The starting design was a 120-residue nanobody set against a thioredoxin-like fold domain-containing protein from the Asgard group.

Target sequence: MRLELLLAAPPTRRCKALEEMFKQFVSENPKLKLDIYYAGTACSIPTTRGFKKTINKTIKIPMAFINGKPIPKELHNDIEKIRAILSEEFSKGESNWDD

Starting nanobody: QVQLQESGGGLVQAGGSLRLSCAASGSIAGFSSMGWYRQAPGKQRELLASIFSGGSISYADSVKDRFTISRDNAKNTVYLQINSLKPEDTAVYYCNSIRLGDDGWLVFYWGQGTQVTVSS

All structures and binding effects were computed, and none was tested experimentally. Numbering runs sequentially along each chain, not by an antibody scheme, and residues belong to the binder unless marked as the target's.

In CDR3, L106 and F108 paired backbone to backbone with target strand residues I61 and I59, while W105 and D103 lay against target K60. CDR2 covered the target's G40 loop, CDR1 reached target A9, and framework residues Q44, R45 and W110 met the target's K52 to K57 stretch. Each variant was built on and compared with the best design so far, called the reference.

## Variant 1

W105->A removed a ring touching target R14, K60, I61, P62, H76 and N77, and L106->W enlarged a residue touching target T12. Predicted affinity declined. A105 reached only target K60, and W106's contacts with target A8 and I61 apparently did not compensate.

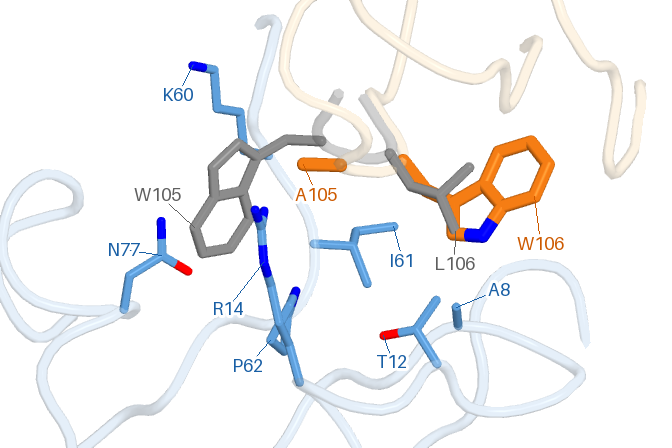
W105->A and L106->W, with old side chains gray, new ones orange and target residues, including A8, K60 and I61, blue. Throughout, dashed lines are the polar contacts of just the one model drawn; the text follows the consensus of the predictions, so the two can differ.

## Variant 2

F52->Y altered a ring resting on target A9 and G40, and W105->S removed the tryptophan spanning target R14 and K60. The mutant was expected to bind far less avidly than the reference. It could not be placed reliably, leaving the cause unclear.

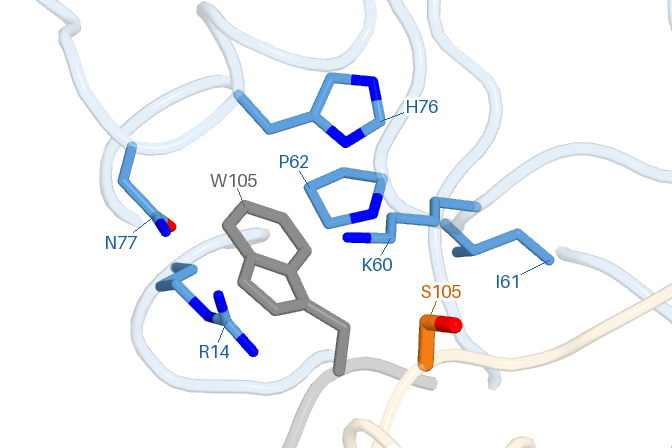
W105->S beside target R14, K60 and H76.

## Variant 3

S50->K replaced a serine hydrogen-bonded to the backbone of target G40, and Y59->F changed a residue grazing target A42. This was likely a far poorer binder. No dependable binding mode emerged; lysine may be too long to sit against that loop.

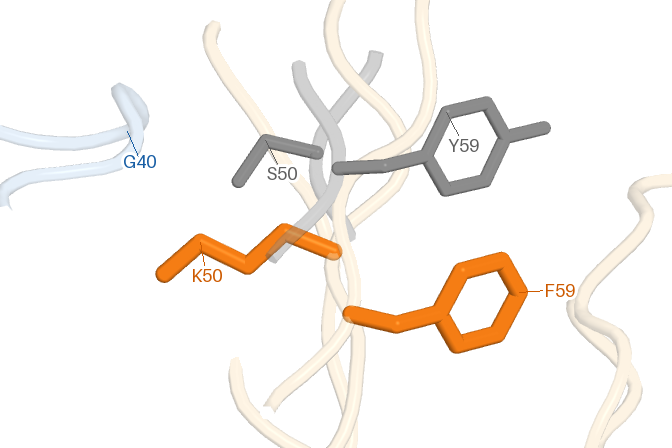
S50->K and Y59->F with target G40.

## Variant 4

S50->D changed the same serine, and D103->L removed a salt bridge to target K60. Set against the reference, modelled binding was far inferior. Placement was again uncertain, and either a buried charge at 50 or the missing bridge could have contributed.

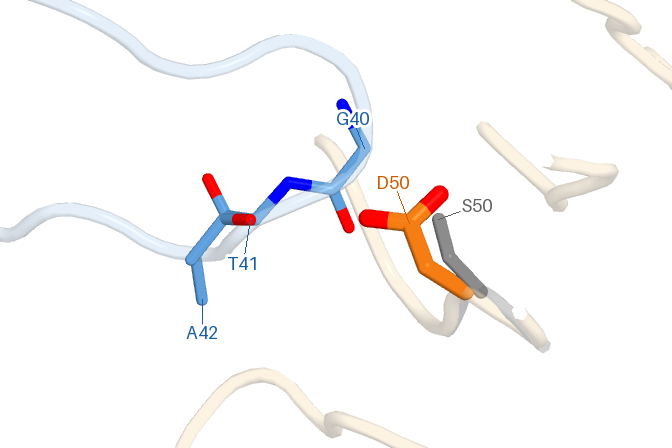
S50->D, overlaid on the reference's pose, near target G40, T41 and A42.

## Variant 5

S32->R replaced a serine bonded to the backbone of target A9, and I98->L reshaped a contact with target A39 and I61. The binder was now predicted to bind more readily, and became the reference. R32 hydrogen-bonded to the backbone of target P10, and L98 stayed on target I61. Arginine's reach may suit this loop, though neither replacement was tested alone.

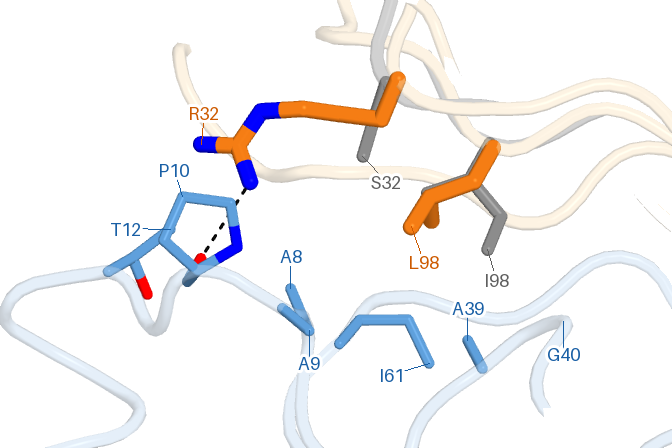
I98->L and S32->R near target A9, P10, A39 and I61.

## Variant 6

L98->W enlarged the residue against target I61, and W105->T shrank the one spanning target R14 and K60. Afterwards, the binder was predicted to hold on far more loosely. No trustworthy complex resulted; crowding at 98 is one possible cause.

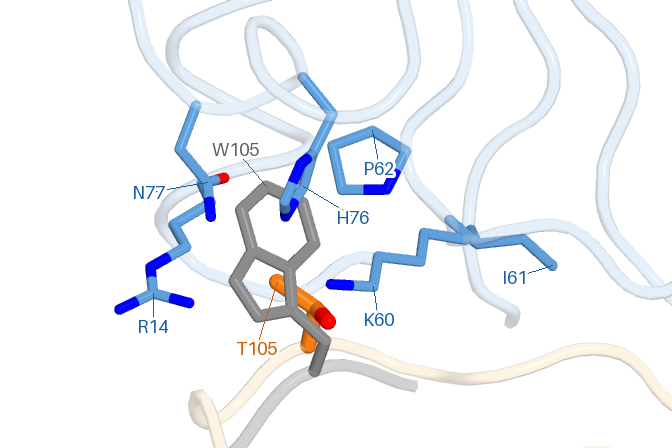
W105->T beside target R14, K60 and I61.

## Variant 7

W105->D alone exchanged that broad aromatic contact for an acid. Predicted affinity held steady, and the reference kept W105. D105 formed salt bridges with target R14 and K60, suggesting that charge pairing can substitute for packing in this basic patch.

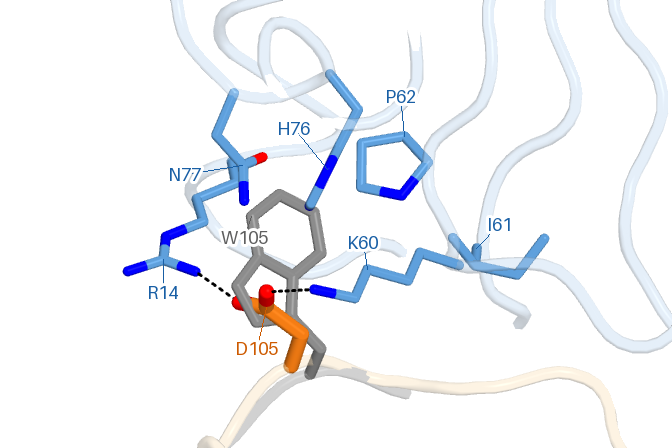
W105->D with target R14, K60 and H76.

## Variant 8

F108->D replaced a ring lying on target A39 and I59. The mutant was expected to bind far less avidly. D108 contacted target T58 and still bonded to the backbone of target I59, but the main-chain pairing was gone. A charge probably suits this nonpolar patch poorly.

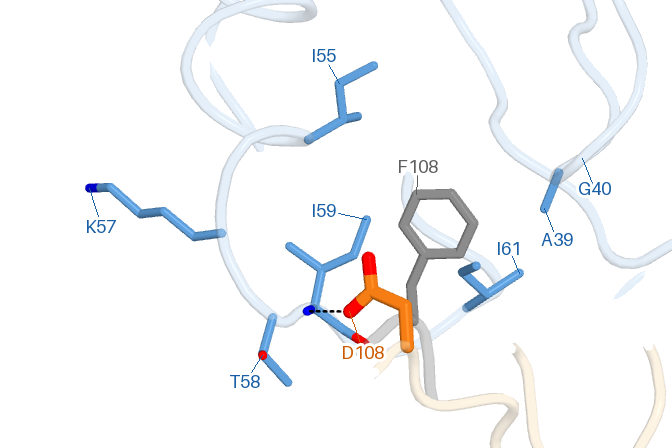
F108->D near target A39, T58 and I59.

## Variant 9

V107->G removed a side chain that only brushed target T58, I59 and K60. This was likely a better binder, and it became the reference. G107 made little contact, while R45 gained a hydrogen bond to target N56 and L98 reached target A8. Those shifts also accompanied W105->D without benefit, so the contacts do not explain the gain.

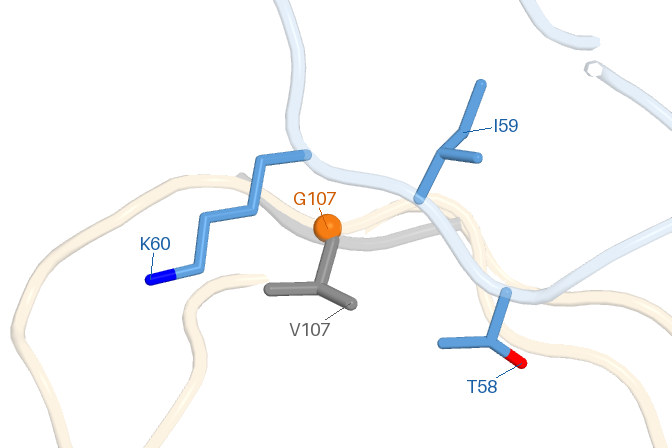
V107->G alongside target T58, I59 and K60.

## Variant 10

G101->L added a side chain at a CDR3 position with no lasting target contact. Compared with the reference, computed binding was inferior. L101 reached target K60, but R45 lost its hydrogen bond to target N56. Small shifts elsewhere may have outweighed the new contact.

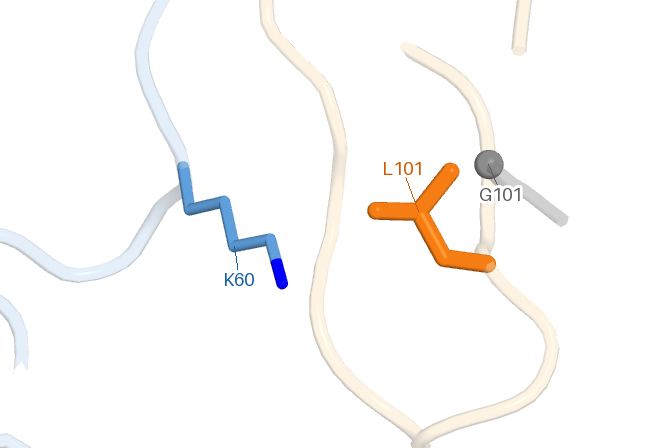
G101->L beside target K60.

## Variant 11

L98->I altered a contact with target A8, A39 and I61, and W105->E one with target R14, K60 and N77. The binder was predicted to bind less readily. I98 retained only target A39, and E105 bridged to target R14 without the K60 bridge that aspartate had made. Either reduction could have mattered.

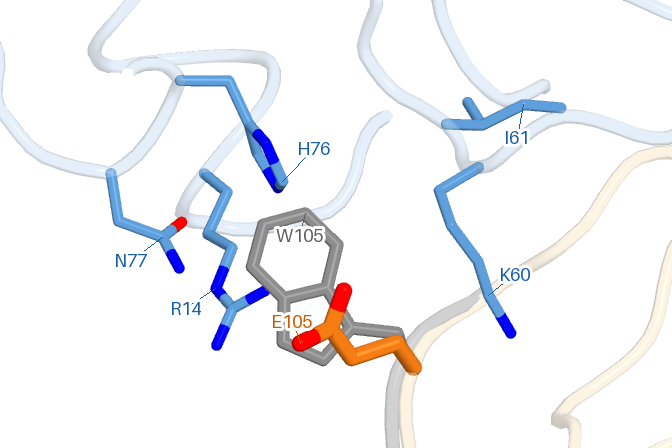
W105->E near target R14, K60 and N77.

## Variant 12

F31->I changed a CDR1 residue that made no consistent target contact. Afterwards, the modelled binder held on more loosely. I31 did not engage the target either, so the effect was presumably indirect, perhaps through loop shape.

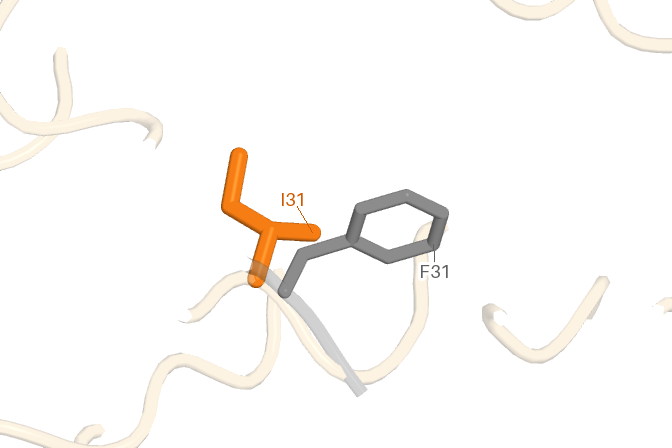
F31->I, with no target residue near enough to draw.

## Variant 13

F108->S removed a ring touching target A39, G40, I59 and I61. Predicted affinity held steady, and the reference was unchanged. S108 preserved the backbone pairing with target I59 and touched target I61, suggesting that the ring was dispensable.

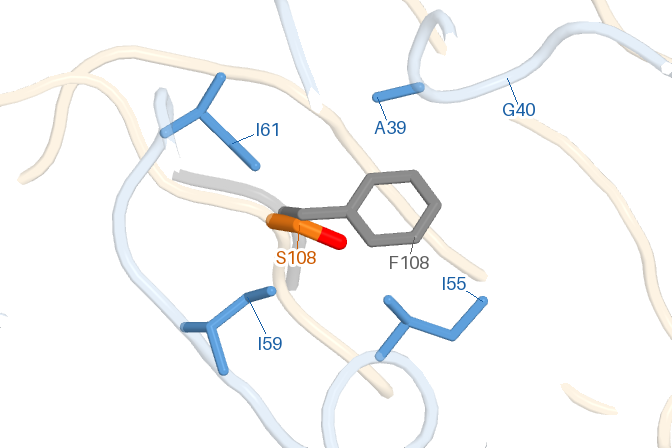
F108->S near target A39, I59 and I61.

## Variant 14

R32->N shortened the residue bonded to target P10, and Y109->E replaced a ring resting on target T58. The mutant was expected to bind far less avidly. N32 lost hold of the target, while E109 still met target T58. The missing hydrogen bond is a plausible cause, though the new charge may share responsibility.

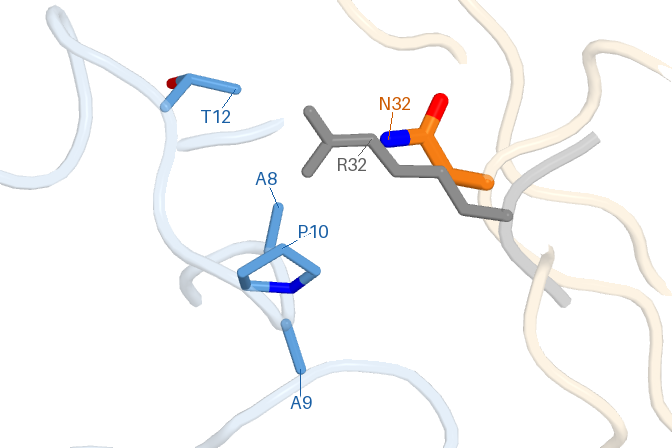
R32->N beside target A9 and P10.

## Variant 15

D103->P, G104->D, L106->I and Y109->K changed residues that respectively bridged to target K60, grazed target R14, paired with target I61 and rested on target T58. This was likely a far poorer binder. D104 bridged to target R13 and I106 kept the backbone pairing, but P103 and K109 hardly reached the target. Proline may also have distorted CDR3.

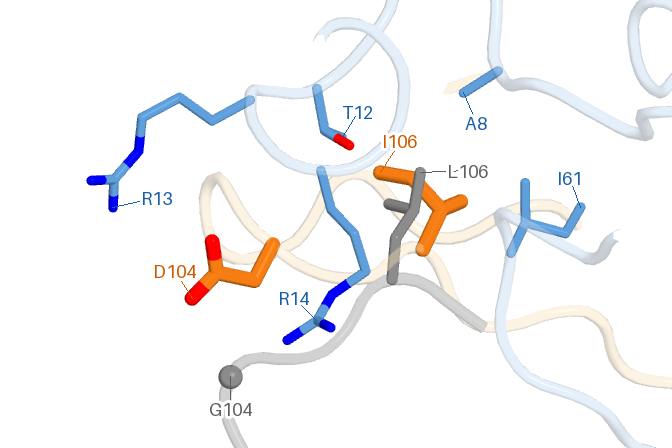
L106->I and G104->D near target T12, R13 and I61.

## Variant 16

S56->T changed a noncontacting CDR2 residue, and F108->G removed the ring covering target A39, G40, I59 and I61. Set against the reference, modelled binding was far inferior. G108 kept only its backbone pairing with target I59. Consecutive glycines at 107 and 108 may have left the strand too flexible.

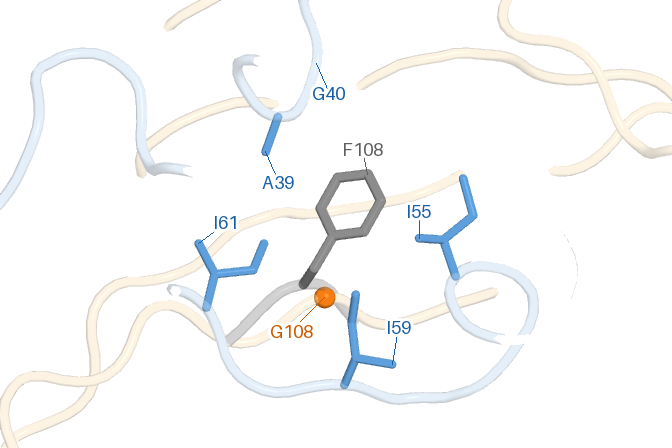
F108->G near target A39, I59 and I61.

## Variant 17

L98->G removed the side chain against target A8, A39 and I61, and L106->F enlarged another on target I61. The binder was predicted to bind less readily. G98 made no stable contact, and although F106 reached target A8 and I61, it probably could not fill the gap.

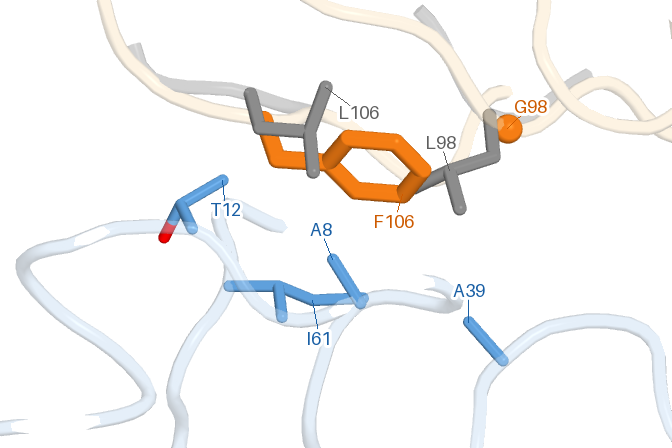
L106->F and L98->G with target A8, A39 and I61.

## Variant 18

M34->V, S56->T and G101->L changed residues without lasting target contacts, while F108->S removed the ring over target A39 and its neighbours. Afterwards, the binder was predicted to hold on more tightly, and all four were carried forward. L101 met target K60, S108 kept its backbone pairing, and D103 gained a salt bridge and hydrogen bond to target R13. V34 and T56 stayed off the interface. Since G101->L alone had hurt and F108->S alone was neutral, the gain may reflect the combination or an indirect effect of the other two.

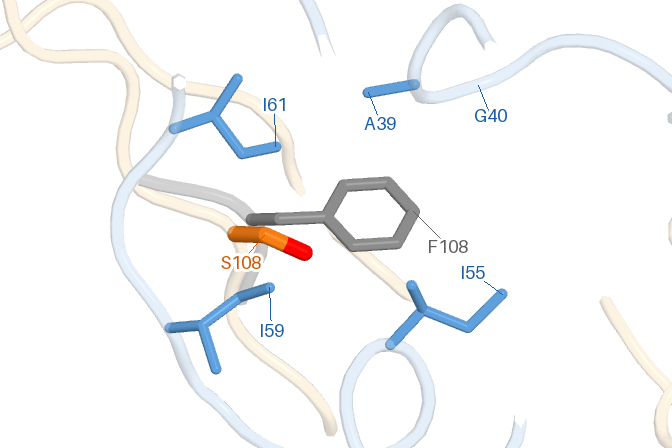
F108->S beside target A39, G40 and I59.

## Variant 19

R32->N replaced the arginine bonded to the backbone of target A9 and P10, and S108->F restored a ring at the position paired with target I59. Predicted affinity declined. F108 regained nonpolar contacts, but N32 only skimmed the loop and D103 lost target R13. As in variant 14, losing arginine was a plausible cost, though never isolated.

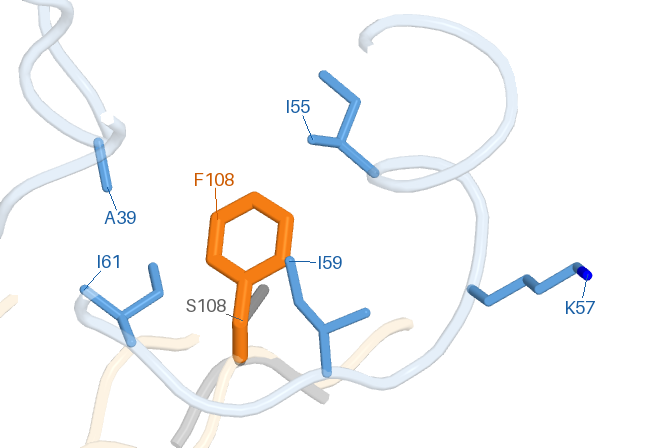
S108->F near target A39, I55, I59 and I61.

## What the predictions favored

The best design was variant 18, predicted to bind far better than the start and modelled with a confident interface. It carried S32->R, M34->V, S56->T, I98->L, G101->L, V107->G and F108->S.

Final nanobody: QVQLQESGGGLVQAGGSLRLSCAASGSIAGFRSVGWYRQAPGKQRELLASIFSGGTISYADSVKDRFTISRDNAKNTVYLQINSLKPEDTAVYYCNSLRLLDDGWLGSYWGQGTQVTVSS

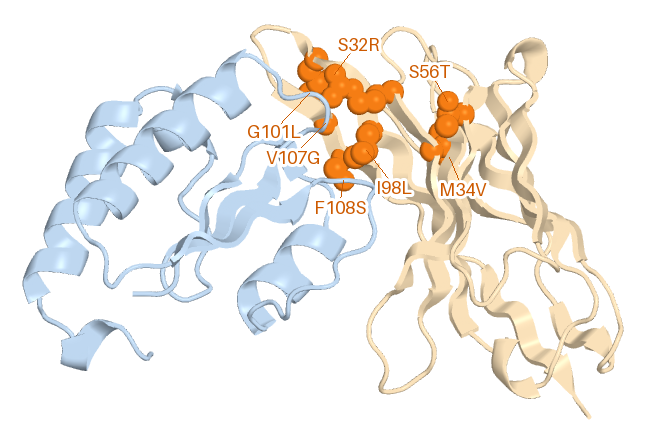
The final complex, with the target pale blue, the binder pale orange and side chains that differ from the start as orange spheres.

The predictions favored a CDR3 whose backbone paired with target I61 and I59 through positions 106 and 108, with glycine between them. Serine or phenylalanine served at 108, and leucines at 98 and 106 covered the nonpolar patch of target A8, A39 and I61. The target's basic R13, R14 and K60 suited an acid at 103 and tryptophan at 105, where aspartate did about as well. Around this core, the best model used arginine at 32 to bond to the backbone of target A9 and P10, Y109 to cover target T58, and Q44, R45 and W110 to hold the target's K52 to K57 stretch.

The predictions disfavored aspartate at 108 and isoleucine at 31. Combined replacements also argued, less directly, against a charge at 50, asparagine at 32, glycine or tryptophan at 98, small neutral residues at 105, and glycine at 108 next to G107.